Client: My target is an antibiotic biosynthesis monooxygenase from Hyphomicrobiales, and I have an 80-residue minibinder for a site where its helices meet its strands.

Target sequence: MIYLVATLKIKPGSLPAINEAVADCIAGTRNEPGNISYDLFQSTTDEDTIVFVERWEDQAAIDNHFVEPHFLAWREAGSKFFLDRTIEIIEPANVKTL

Starting binder: SKSEEERDQEAKQRIIDRLDFVKAQGLDAELVDKIREVVANATSEAEEIVAIKLILALKKKTTSPELLRTLVRALAEYAV

The predicted pose of the binder on its target:
Amino acid sequence: MIYLVATLKIKPGSLPAINEAVADCIAGTRNEPGNISYDLFQSTTDEDTIVFVERWEDQAAIDNHFVEPHFLAWREAGSKFFLDRTIEIIEPANVKTL
Amino acid sequence: SKSEEERDQEAKQRIIDRLDFVKAQGLDAELVDKIREVVANATSEAEEIVAIKLILALKKKTTSPELLRTLVRALAEYAV
Repeated sequence: MIYLVATLKIKPGSLPAINEAVADCIAGTRNEPGNISYDLFQSTTDEDTIVFVERWEDQAAIDNHFVEPHFLAWREAGSKFFLDRTIEIIEPANVKTL
Repeated sequence: SKSEEERDQEAKQRIIDRLDFVKAQGLDAELVDKIREVVANATSEAEEIVAIKLILALKKKTTSPELLRTLVRALAEYAV
């Protein structure tokens, strides 16, 4: 299982447009065979920080995601809103659900 | 603050650095040089899709965990 965490700084006031642009990508991604979860969050203490938290079965699932039409459409529509991004790919040694 | 153009160039440079690393480790120098040119010159979504597909093809040419991880990090620049 692989986590992908993308932390984004966005242009002030752009979240409504981002939510509209990303809706199909979120829905399509959750239907991809190797996607475990795909969520977008806004920081409660910084309205201009948003975070994608993604869980994938393996790297092959992530590789397929990068060529999905819903992902590519989101990249085209959404990139103009980003001021900064940090992307982390996390391969956990162990995961326990309590 | 950084412009969109500056952020785009910085992302391209991180991809290029990772490509240069895998080439230095002996991974298919001819294909790496082609991908490097595509990444550096990409100005459209269509050109970026070509870069993504070529990096995915390059990834299939190795089983090295280090080279695979490096190419995954290069692809991650296109994740959002």

Consultant: At that site, the target's helices present hydrophobic Phe66, Val67 and Leu72 among polar Gln59, Asp63, Arg75 and Glu76. Its strands add Ala6, Leu8, Phe52 and the stretch from Leu83 to Ile89. Every structure and effect here is a model's prediction, with no binding measurements behind it.

Client: What does Ala11Arg do in the binder's first helix?

Consultant: Ala11 has no consistent contact with the target. The predicted effect is positive, and this design becomes the running best. Arg11 lies near target Arg75 and Arg85, like charges that do not explain the gain. Elsewhere, binder Glu45 now rests against target Arg75 and binder Ala79 against target Ile87, while binder Glu77 loses a backbone hydrogen bond to target Arg85.

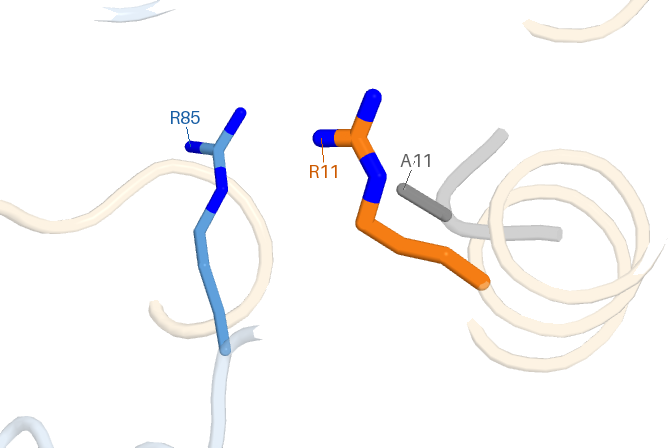
Ala11Arg is shown near target Arg85, with the old side chain gray, the new one orange and the target's residues blue. Each close-up shows one of several predicted models, with close polar atoms joined by dashes; some don't hold up in repeat predictions, and the text doesn't count them.

Client: And Tyr78Asn, in the fourth helix?

Consultant: Tyr78 lies against target Arg75 and makes a backbone hydrogen bond to it. The design ranks far lower, so tyrosine stays. The binder can no longer be placed reliably, perhaps because asparagine cannot replace the broad surface that the ring offers the arginine.

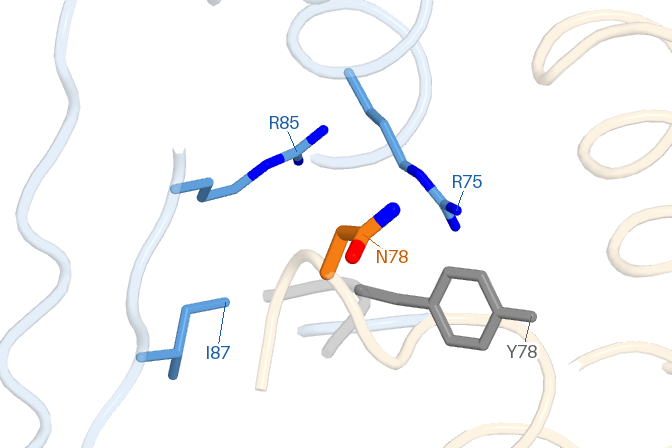
Tyr78Asn is shown with target Arg75, Arg85 and Ile87.

Client: What about Lys59His together with Leu75Trp?

Consultant: Lys59, in the binder's third helix, forms a salt bridge with target Asp63. Leu75, in the fourth, grazes target Asp63 and Phe66. The pair is predicted to be severely damaging and is dropped. No dependable arrangement emerges. Mostly uncharged histidine may forfeit the salt bridge and tryptophan may crowd the interface, but their effects cannot be separated.

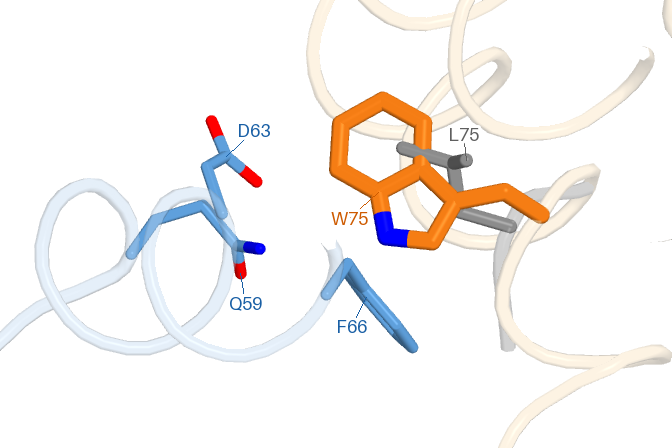
Leu75Trp is shown with target Gln59, Asp63 and Phe66, with the variant laid onto the earlier design's pose.

Client: How does Glu45Asp fare?

Consultant: Glu45, in the third helix, touches target Arg75 and Glu76, with a salt bridge to the former and a hydrogen bond to target Ser79. The design ranks about level, leaving the running best unchanged. Asp45 keeps the salt bridge and the Glu76 contact, so the longer reach and the bond to Ser79 seem dispensable.

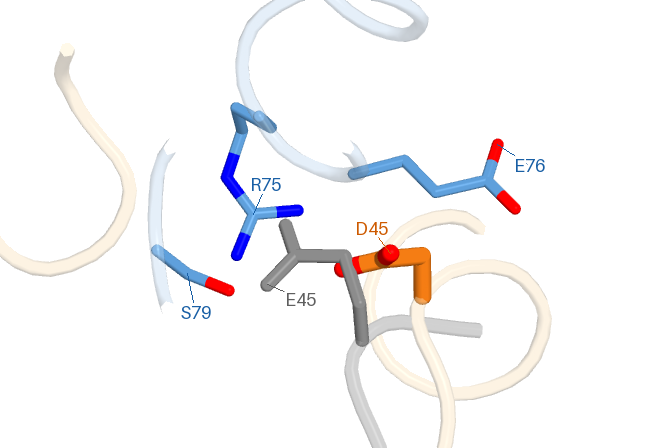
Glu45Asp is shown with target Arg75, Glu76 and Ser79.

Client: And removing the charge with Glu45Ala?

Consultant: That takes away the carboxylate that pairs with target Arg75. It is predicted to be tolerated, with no real change, and the running best stands. Ala45 touches only target Glu76. The salt bridge apparently adds little, perhaps because the neighbouring negative charge of Glu76 offsets it.

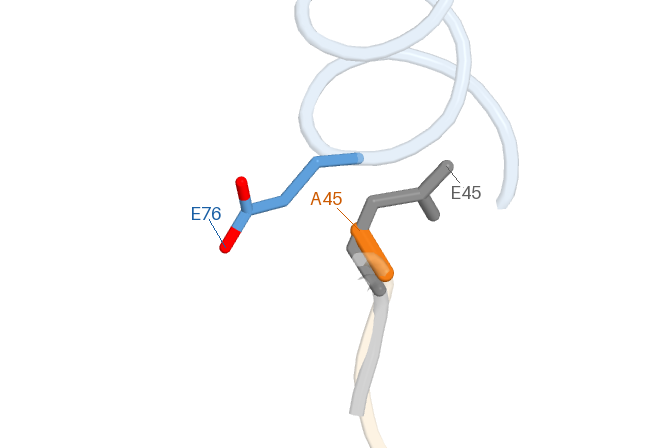
Glu45Ala is shown with target Glu76, with the old binder laid onto the new pose.

Client: What happens with Lys59Gly and Leu75Val?

Consultant: These again replace the lysine paired with target Asp63 and the leucine brushing target Asp63 and Phe66. The predicted effect is strongly negative, and neither is kept. The binder's placement becomes uncertain. Glycine cannot form the salt bridge, and both new residues suit helices less well, so either mutation could be responsible.

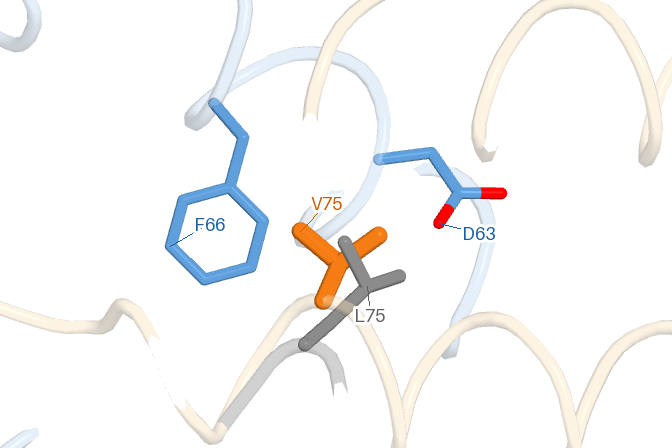
Leu75Val is shown with target Asp63 and Phe66.

Client: What about Leu56Tyr, in the third helix?

Consultant: Leu56 sits against target Asp63. Tyrosine is predicted to destabilize the complex greatly, so leucine remains. There is no trustworthy pose to inspect, but a long, rigid ring may not fit so close to the target's helix.

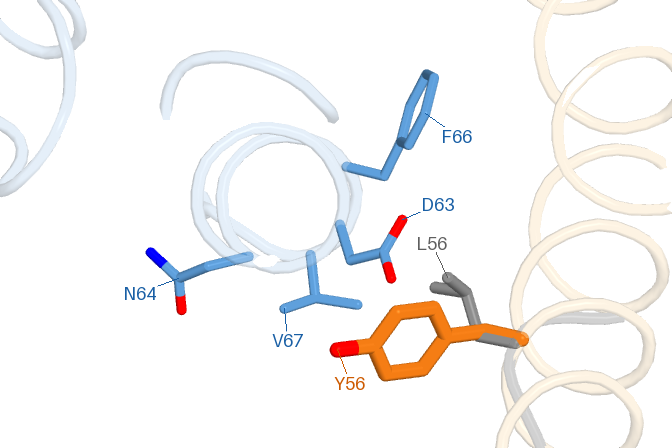
Leu56Tyr is shown with target Asp63, Asn64, Phe66 and Val67, with the variant laid onto the earlier design's pose.

Client: And Val80Glu, at the binder's tail?

Consultant: Val80 nestles against Ala6, Leu8 and Phe52 on the target's strands. This design is far inferior by the score and is set aside. It has no convincing docked position. The likely problem is stripping water from a charged side chain in a hydrophobic patch.

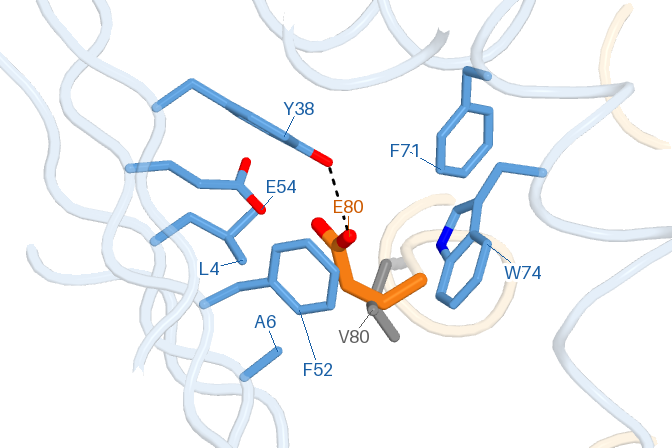
Val80Glu is shown with target residues including Ala6, Phe52, Glu54 and Phe71.

Client: What does Val72Asn do?

Consultant: Val72, in the fourth helix, contacts target Gln59. The design ranks far higher and becomes the running best, carrying Arg11 and Asn72. Asn72 still touches Gln59, while binder Val80 gains a backbone hydrogen bond to target Arg75, and binder Arg11 is no longer close to that arginine. An amide may suit the polar glutamine better, though the local contacts do not explain so large a gain.

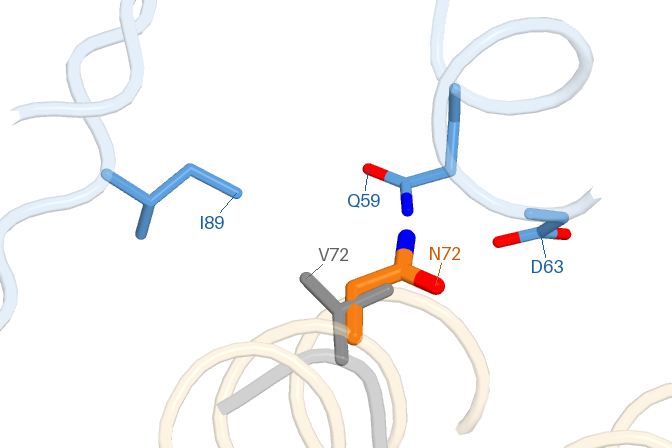
Val72Asn is shown with target Gln59, Asp63 and Ile89.

Client: How about Tyr78Arg?

Consultant: This replaces the ring lying along target Arg75. It is predicted to be highly damaging, and tyrosine is retained. Arg78 keeps the contact and the backbone hydrogen bond but puts two positive charges together, and binder Val80 loses its bond to Arg75. Repulsion may contribute, although the asparagine result suggests that the ring itself matters.

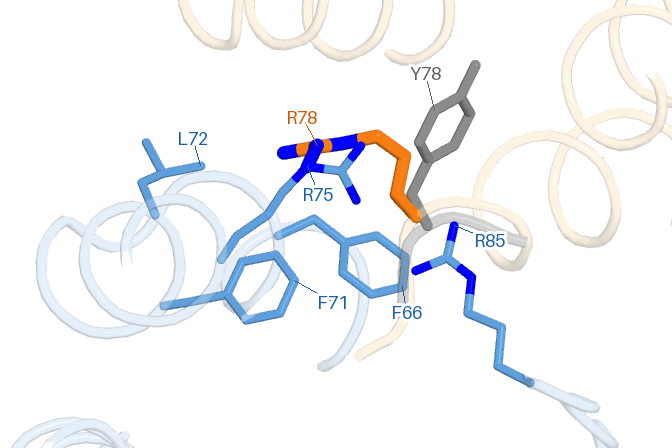
Tyr78Arg is shown with target Phe66, Phe71, Leu72, Arg75 and Arg85.

Client: And Ala46Lys, in the third helix?

Consultant: Ala46 makes no lasting contact with the target. The predicted effect is neutral, so the running best stays. Lys46 finds no steady partner either, which suggests the position lies outside the interface.

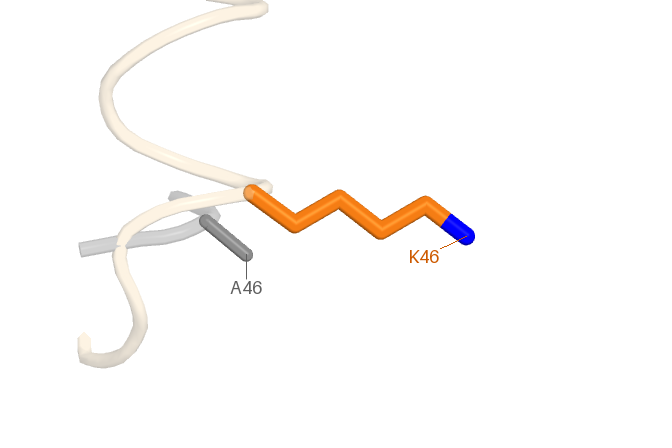
Ala46Lys is shown with no target residue close enough to draw.

Client: What about Leu56Pro?

Consultant: Here again the leucine rests on target Asp63. Proline ranks much lower and is not carried forward. It only skims Asp63, and the losses spread: binder Arg7 no longer presses against target Asp84, nor binder Glu45 against target Glu76, and binder Glu48 loses its salt bridge to target Arg75. Proline probably distorts the helix. Taken with tyrosine, this suggests a need for a medium-sized, helix-friendly residue.

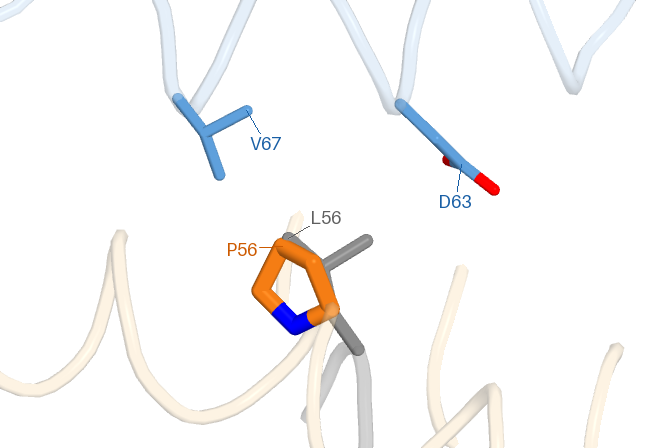
Leu56Pro is shown with target Asp63 and Val67.

Client: What if Glu45Ala comes with Ile49Phe?

Consultant: Glu45 touches target Glu76 and forms its salt bridge with target Arg75, while Ile49, a helical turn along, touches target Leu72. The pair is predicted to stabilize the complex, and both enter the running best. Ala45 contacts Arg75 and Glu76 without the bridge, Phe49 spans target Val67 and Leu72, and binder Arg11 is again near Arg75. Since Glu45Ala alone is neutral in an earlier design, the ring's wider hydrophobic coverage is the likelier cause, though Ile49Phe is not seen alone.

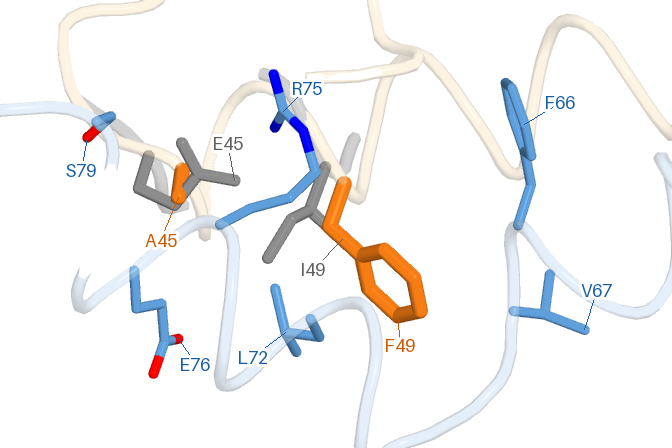
Glu45Ala and Ile49Phe are shown with target residues including Val67, Leu72, Arg75 and Glu76.

Client: How does Arg11Met compare?

Consultant: Arg11 sits near the like charges of target Arg75 and Arg85. Methionine is inferior by the score, so arginine stays. Met11 only brushes those two residues. Binder Val80 loses a backbone hydrogen bond to Arg85 while binder Glu77 gains one, and binder Arg7 and Ala79 pick up target Leu83 and Phe66, respectively. Arginine outranks both alanine and methionine here, possibly by influencing how the tail sits, but the contacts give no clear reason.

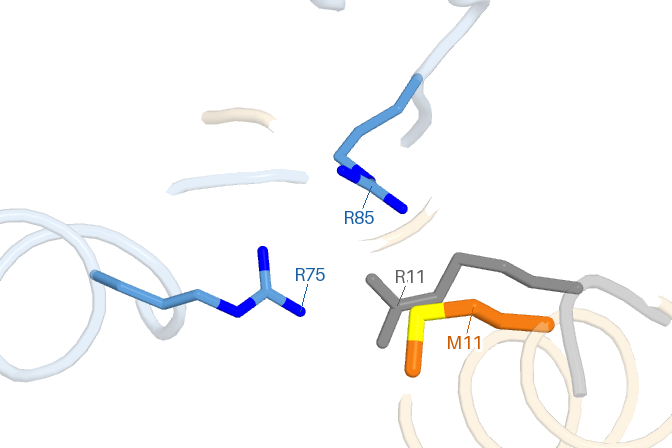
Arg11Met is shown with target Arg75 and Arg85.

Client: And Ala79Phe, in the tail?

Consultant: Ala79 lies against target Ile87. The predicted effect is sharply negative, and alanine is kept. Phe79 reaches target Leu4, Ile62, Phe66 and Ile87 and makes a backbone hydrogen bond to target Arg85. Binder Val80 gains target Phe82 but loses both its contact and its hydrogen bond with Arg85. The ring may shift the tail at a cost that its extra contacts do not repay.

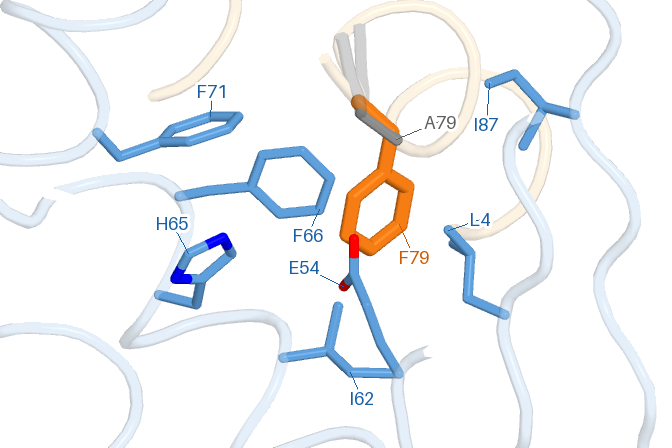
Ala79Phe is shown with target residues including Leu4, Ile62, Phe66 and Ile87.

Client: What does Arg7Leu do?

Consultant: Arg7, in the first helix, lies against target Asp84 and forms a salt bridge with it. The two designs rank about the same, so the running best keeps arginine. Leu7 still touches Asp84, suggesting that the charge pairing contributes little.

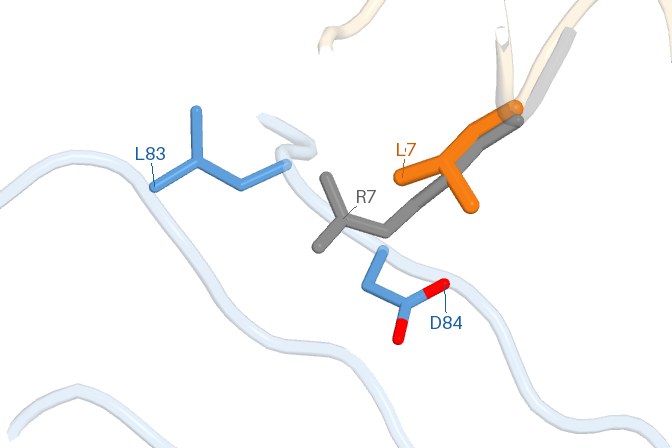
Arg7Leu is shown with target Leu83 and Asp84.

Client: Which design is best overall?

Consultant: The one carrying Ala11Arg, Glu45Ala, Ile49Phe and Val72Asn. It ranks far higher than the start, and its interface is predicted with confidence.

Its sequence: SKSEEERDQERKQRIIDRLDFVKAQGLDAELVDKIREVVANATSAAEEFVAIKLILALKKKTTSPELLRTLNRALAEYAV

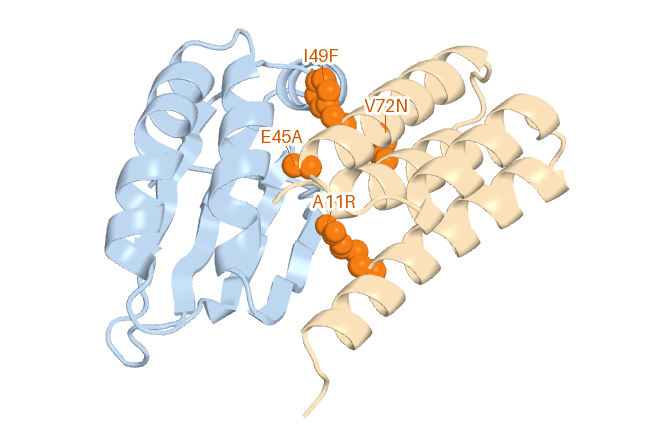
The whole final complex is shown with the target pale blue, the binder pale orange and the side chains that differ from the start as orange spheres.

Client: So what does this target want from a binder?

Consultant: The predictions favor an interface carried by the binder's third and fourth helices and its tail. At the end of the chain, that means aromatic Tyr78 against target Arg75, small Ala79 beside target Ile87, and hydrophobic Val80 on target Ala6, Leu8 and Phe52. Along the helices, they favor Leu56 against target Asp63, polar Asn72 beside target Gln59, and probably aromatic Phe49 across target Val67 and Leu72. Arginine is preferred at binder position 11 despite its positive neighbours.

Binder Lys59, paired with target Asp63, and Leu75, on target Phe66, are best kept, though their separate roles are unresolved. Binder positions 7, 45 and 46 accept the substitutions seen here. The predictions argue against an acid at binder position 80, bulk at 79, loss of the ring at 78, and tyrosine or proline at 56.